Mutating a minibinder against a Pseudoalteromonas DUF2753 protein

The target is a DUF2753 domain-containing protein from an unclassified Pseudoalteromonas.

Target sequence: MISSQKQTHPDLLYLEHALSPWQSNIMQGNYAFEQGALLEARDKYLLAKTLADHLLEQFLYAQINNNVIHAIEHCIPALVVASHNLADTYIAMQQPENACKWLCEVHLTLSSLIKHPHYDIQKVSKHHYIKTSSELVSFARRYPSFPELIEQVNFCLSSNTPSNKQLH

Starting binder sequence: MARRRRRRMDADDQELLRRIIRSLRELIRNLDSPEARESVRSFLERLEEAERNGTFDPEEIVRIVFGNNSDLLLYKRR

The predicted pose of the binder on its target:
């Protein structure tokens, strides 16, 4: 289905000649993870997550127009991917408490965004909310003998925070 | 030379770009390693140049930071 466009427009997108900072950090994190360099993977994924988080925050407060909506439509999956990769790293480091924290954080962000008044933002948020819910369920199933983690997951999944600034 | 595709900034875009630059400067100042700072610095410099030139498109920011749309979900580790 996907028309594999790759966006190799070096002739159209001069600002994309350097590897993007989000892409670069995710790719370096993936490589580090595969090599067992888990502290490096953690640092790369955290930077990618933080970058997506900062940009998403600024776009959500901006005057809504089609360009801002398109930017948000990219920031949300970028945040989800980075957050889930970060959690995987903490699982590999045998730190499931930290993994749970980051899985819950991104899920709570999506929980507020699925109530956003703008339809296109709601739509992308609901699509990824399904993914963050599924990841939390999978995480809980991996740790059946950790009742505090299971309780944190259940609390996170039952939270539908209405509090967000996008409701102005 | 075909610069016609770049959108001229309006006041809302200028404020958004200014806020993004401020946010990224704060992010960089809080990074612990020179490598981490470098990975974001050239991006921040490009945004600062866009601010000076009065050219900014939020969609272009997304492409610069995240690459093209078709790539993001492929970057999930598993």

All structures and effects described here are a model's predictions, plausible but untested by experiment.

Variant 1. Ala36Gln, in the binder's second helix, increases predicted affinity. Alanine only grazes target Leu47, whereas the longer glutamine packs against it, which may explain the gain. Elsewhere, binder Glu59 picks up target His70 and binder Ile20 loses target Leu55. This variant becomes the running best.

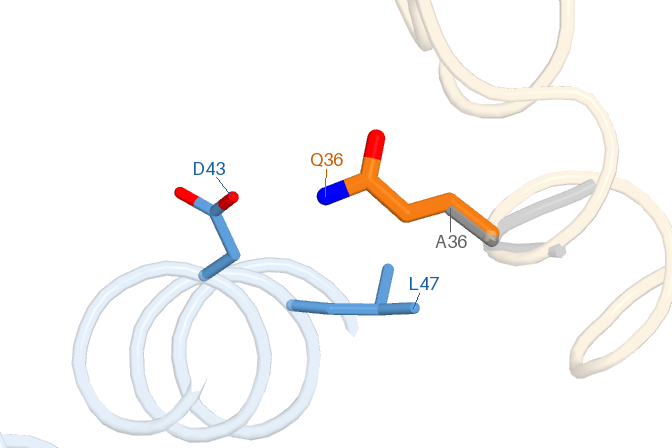
Ala36Gln beside target Asp43 and Leu47, with the old side chain gray, the new one orange and target residues blue. Dashes in these pictures mark polar contacts in a single prediction; the text follows the consensus of the predictions, so the two can differ.

Variant 2. Asp71Pro, in the binder's C-terminal loop, has a negative predicted effect. Neither residue makes steady target contact, but binder Leu72 leaves target Trp22 and binder Tyr75 loses its hydrogen bond to target Gln23. Proline's restricted backbone may shift these neighbours. The running best stays.

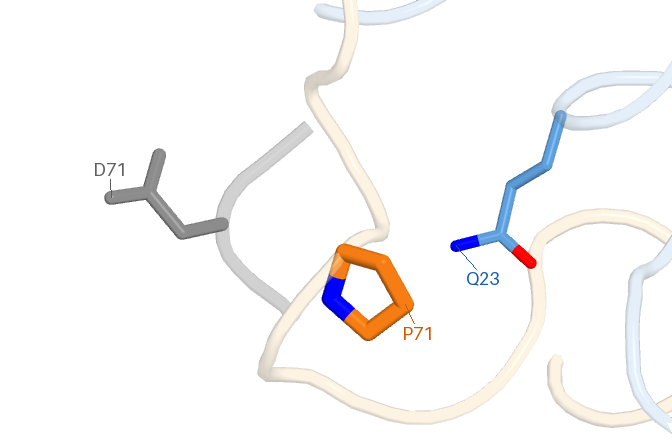
Asp71Pro with target Gln23, the old binder superimposed on the new pose.

Variant 3. Leu27Tyr + Arg77Val is expected to reduce affinity sharply and is dropped. In the first helix, Leu27 packs against target Thr50, Leu51 and His54; tyrosine keeps Leu51 but otherwise turns to Leu47 and Asn25. In the C-terminal loop, valine still touches target Asn30 and Phe33 but cannot form arginine's salt bridge with Asp88. Either mutation could be responsible.

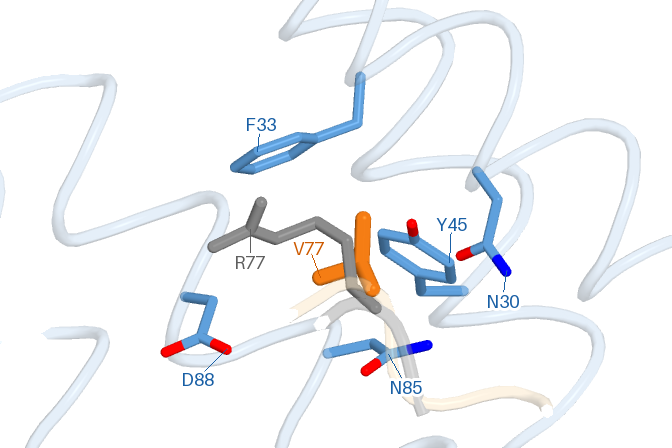
Arg77Val with target Asn30, Phe33, Tyr45, Asn85 and Asp88.

Variant 4. With Lys76Phe, in the C-terminal loop, predicted affinity decreases. Lysine only brushes target Val81, His84, Asn85 and Glu135, while the mutant forms a backbone hydrogen bond to Asn85. The cost may lie nearby, where binder Leu72 loses target Pro77 and binder Tyr75 loses target Trp22 and Asn30. The mutation is not kept.

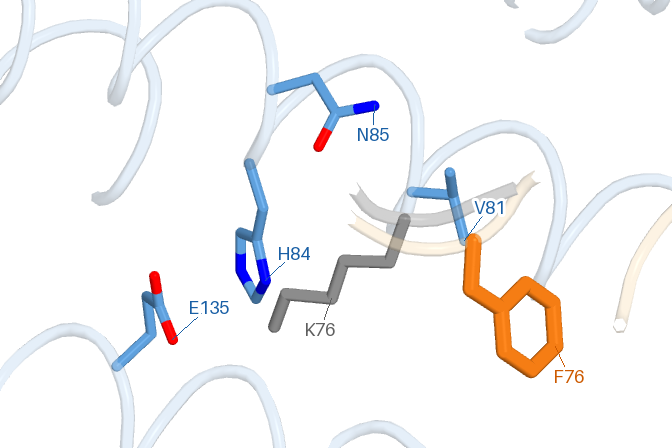
Lys76Phe with target Val81, His84, Asn85 and Glu135.

Variant 5. Ile64Leu + Val65Ala, in the third helix, is superior by the score. Residue 64 only skims target Ser20 and Pro21, before and after. Ala65 gives up valine's packing against target Leu51 and Leu55 but keeps the backbone hydrogen bonds to Ser20 and Trp22. A smaller side chain might let the helix sit more comfortably, but the contacts show no clear gain and neither mutation is tested alone. Both join Gln36 in the running best.

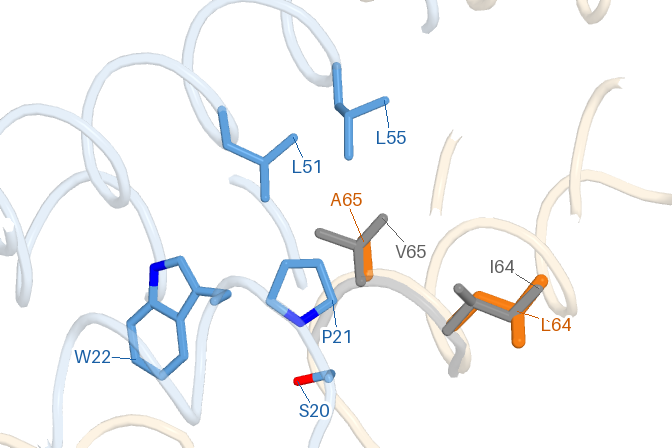
Ile64Leu + Val65Ala with target Ser20, Pro21, Trp22, Leu51 and Leu55.

Variant 6. Ser42Arg, in the second helix, leaves predicted affinity about the same. Serine has no steady partner, and arginine reaches target His17. Binder Phe66 also gains a backbone hydrogen bond to target Ser20, while binder Arg19 loses its hydrogen bond to target Gln58, so the changes may cancel. Ser42 stays.

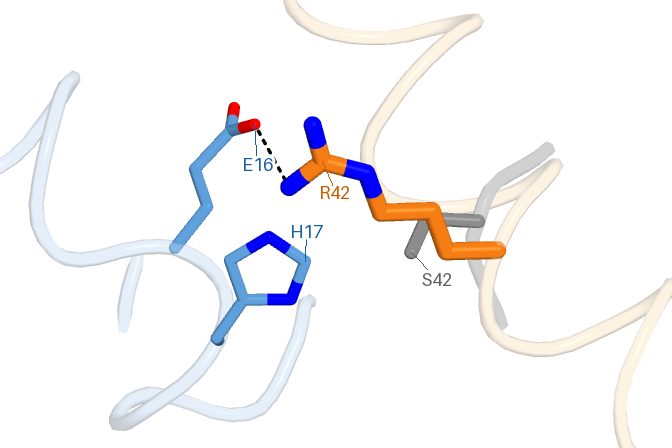
Ser42Arg with target Glu16 and His17.

Variant 7. For Leu16Phe, in the first helix, the predicted effect is strongly negative. Both side chains pack against target Gln58, Phe59 and Ala62, but binder Ile20 now loses Phe59. The rigid, bulkier ring may crowd a site that leucine already fills. Leu16 is retained.

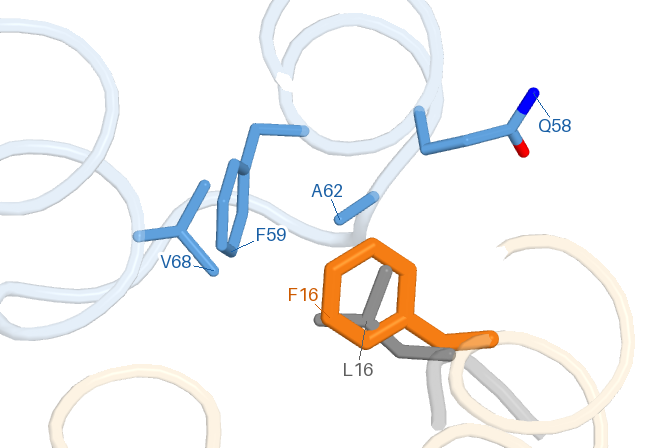
Leu16Phe with target Gln58, Phe59, Ala62 and Val68.

Variant 8. Val62Leu + Lys76Phe is inferior by the score and is set aside. In the third helix, leucine keeps valine's contacts with target Ala71 and His74 but trades Phe59 for His70. Lys76 forms a salt bridge with target Glu135 in the running best, and phenylalanine replaces it with packing against Val81 and His84. This pair alone cannot show which exchange is costly.

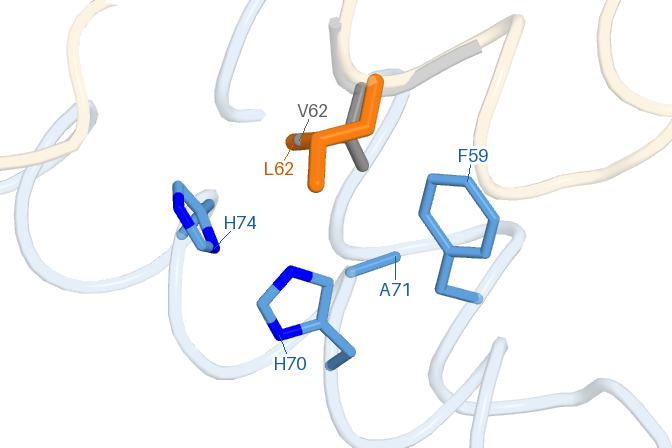
Val62Leu with target Phe59, His70, Ala71 and His74.

Variant 9. Pro58Ile + Asp71Pro is about even with the running best by the score. In the third helix, isoleucine packs against target Phe59 and Asn67 just as proline does, and residue 71 again has no steady partner. The penalty from variant 2 does not recur, so it may depend on the surrounding sequence. Neither mutation is adopted.

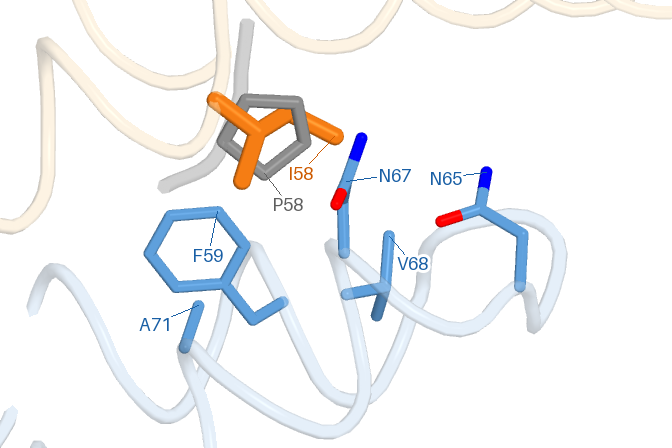
Pro58Ile with target Phe59, Asn65, Asn67, Val68 and Ala71.

Variant 10. Lys76Phe, now alone on the current running best, has a neutral predicted effect. Phenylalanine loses the salt bridge to target Glu135 and packs against Trp22, while binder Arg77 takes over Glu135, perhaps compensating. Contacts of binder Leu72 and Tyr75 are again disturbed, so similar losses only partly explain variant 4. The result also points tentatively to Val62Leu as the liability in variant 8. Lys76 stays.

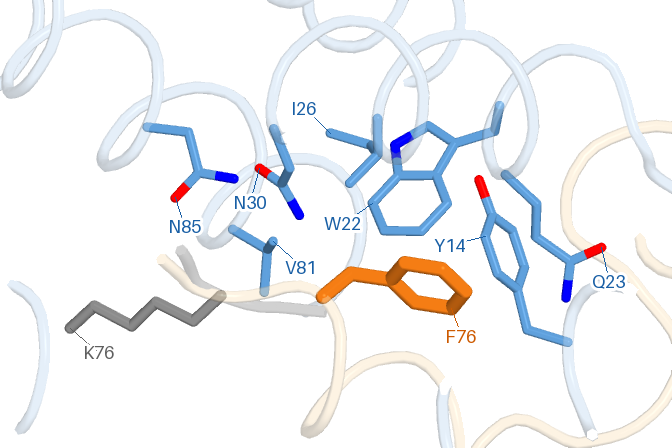
Lys76Phe with target Tyr14, Trp22, Gln23, Ile26, Asn30, Val81 and Asn85.

Variant 11. Predicted affinity holds steady with Val62Ala. Alanine still reaches target Phe59, Ala71 and His74, suggesting that the third helix lies close enough for a methyl group to suffice. The site seems to accept shrinking more readily than growth. The running best is unchanged.

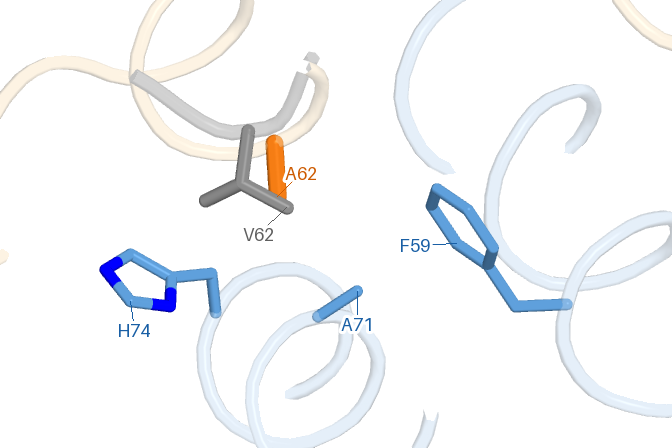
Val62Ala with target Phe59, Ala71 and His74.

Variant 12. Leu72Lys, in the C-terminal loop, is not expected to change affinity appreciably. Leucine packs against target Trp22, Pro77 and Ala78, whereas lysine finds no steady partner, and binder Tyr75 also loses target Gln23 and Ile26. These losses do not explain the flat result, unless this stretch contributes little. Leu72 is kept.

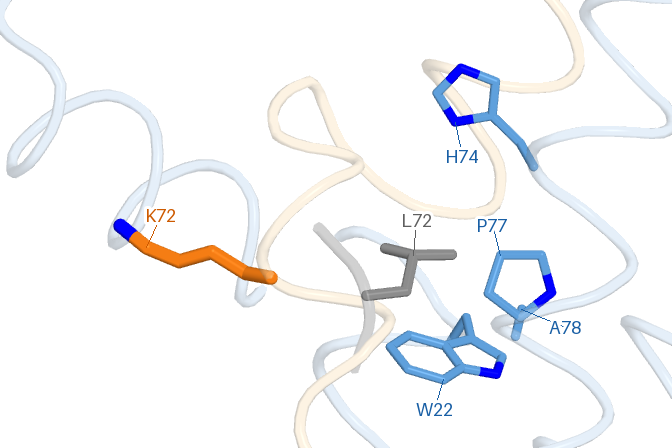
Leu72Lys with target Trp22, His74, Pro77 and Ala78.

Variant 13. Phe66Tyr + Tyr75Trp scores about level with the running best and is not carried forward. At the end of the third helix, tyrosine keeps phenylalanine's packing against target Trp22, Leu55, His74, Cys75 and Ala78, losing Ala52. In the loop, tryptophan still covers target Trp22, Gln23, Ile26 and Met27, though hydrogen bonds to Gln23 and Asn85 disappear. Both swaps retain an aromatic ring, which probably preserves the fit.

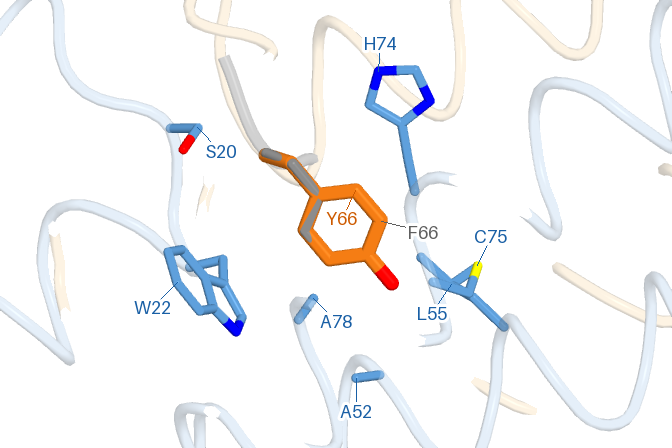
Phe66Tyr with target Ser20, Trp22, Ala52, Leu55, His74, Cys75 and Ala78.

Variant 14. Gln36Trp causes a large decrease in predicted affinity. Tryptophan packs against target Leu47 as glutamine does, but binder Leu27 loses target Leu51. Read with variant 1, this suggests room for a slender, flexible side chain, while a broad indole may displace neighbouring packing. Gln36 remains.

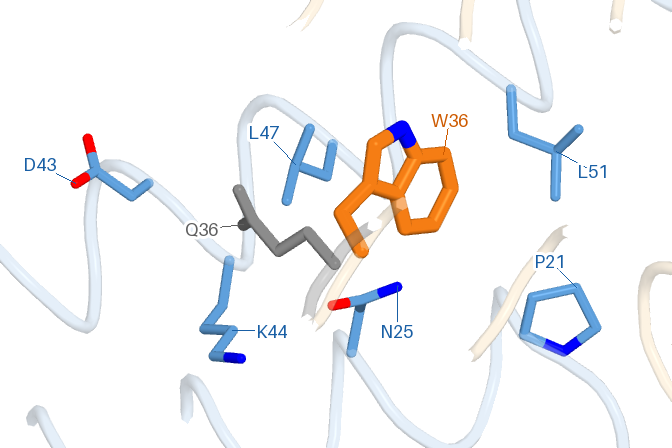
Gln36Trp with target Pro21, Asn25, Asp43, Lys44, Leu47 and Leu51.

Variant 15. Phe66Lys is far inferior by the score and is discarded. Phenylalanine fills a largely hydrophobic pocket formed by target Trp22, Ala52, Leu55, His74, Cys75 and Ala78. Lysine keeps only His74, to which it hydrogen bonds. Burying a charge is costly, and the vacated pocket likely explains the drop, consistent with tyrosine being tolerated here.

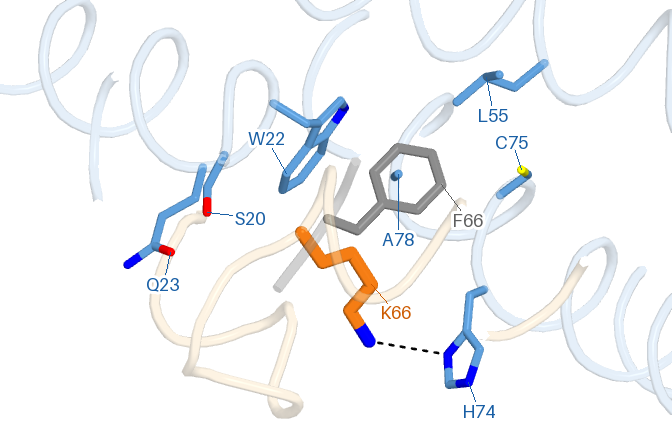
Phe66Lys with target Ser20, Trp22, Gln23, Leu55, His74, Cys75 and Ala78.

Variant 16. The predicted effect of Pro58Ile + Tyr75Ala is negligible. Isoleucine again reproduces proline's contacts. Ala75 keeps target Trp22, Ile26 and a backbone hydrogen bond to Asn30, but loses Gln23, Met27 and Asn85. Unless Ile58 masks a cost, the tyrosine ring matters less than its broad contact suggests. Neither mutation is kept.

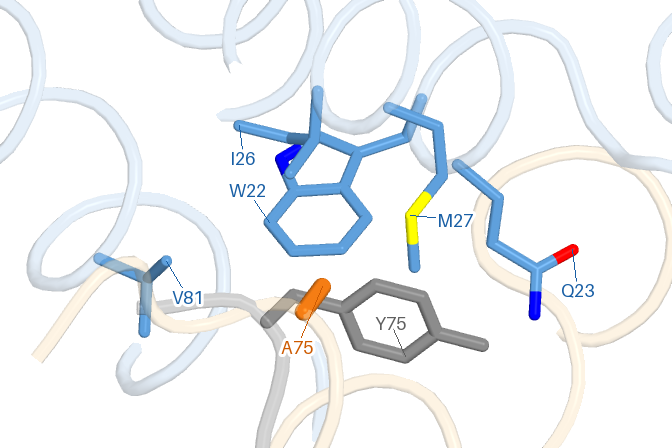
Tyr75Ala with target Trp22, Gln23, Ile26, Met27 and Val81.

The best design overall is variant 5, which carries Ala36Gln + Ile64Leu + Val65Ala. It is far superior to the start by the score, and its interface is predicted with confidence.

Final binder sequence: MARRRRRRMDADDQELLRRIIRSLRELIRNLDSPEQRESVRSFLERLEEAERNGTFDPEEIVRLAFGNNSDLLLYKRR

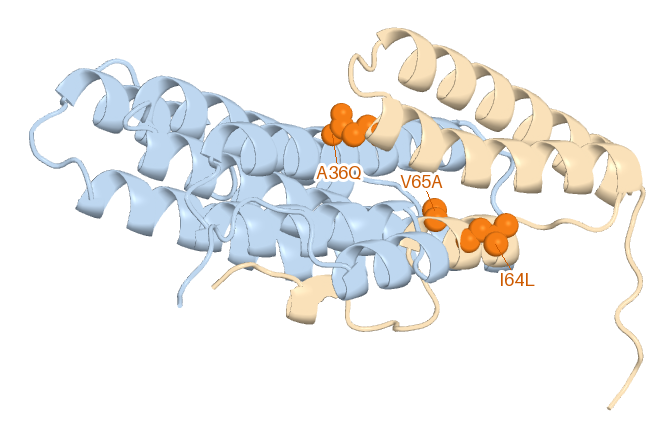
The final complex, with the target pale blue, the binder pale orange and the side chains that differ from the start as orange spheres.

Against this target, the predictions favor an aromatic ring at binder position 66, filling the pocket around target Trp22, Leu55 and Ala78, and disfavor lysine there. Elsewhere they favor modest size: leucine at 16 and valine or alanine at 62, both against target Phe59, and glutamine at 36 against target Leu47. Alanine at 65, favored together with Leu64, preserves the backbone hydrogen bonds to target Ser20 and Trp22. Large rings at 16 and 36 are best avoided, as, less certainly, is leucine at 62.

The predictions also favor retaining binder Leu27 against target Leu51 and binder Arg77 opposite target Asp88, although the two are only tested together. Binder positions 42, 58, 72 and 75 appear tolerant of the substitutions tried, while Pro71 and Phe76 are neutral at best. Overall, the model favors side chains that fit without crowding their neighbours, and an extra contact alone does not ensure higher predicted affinity.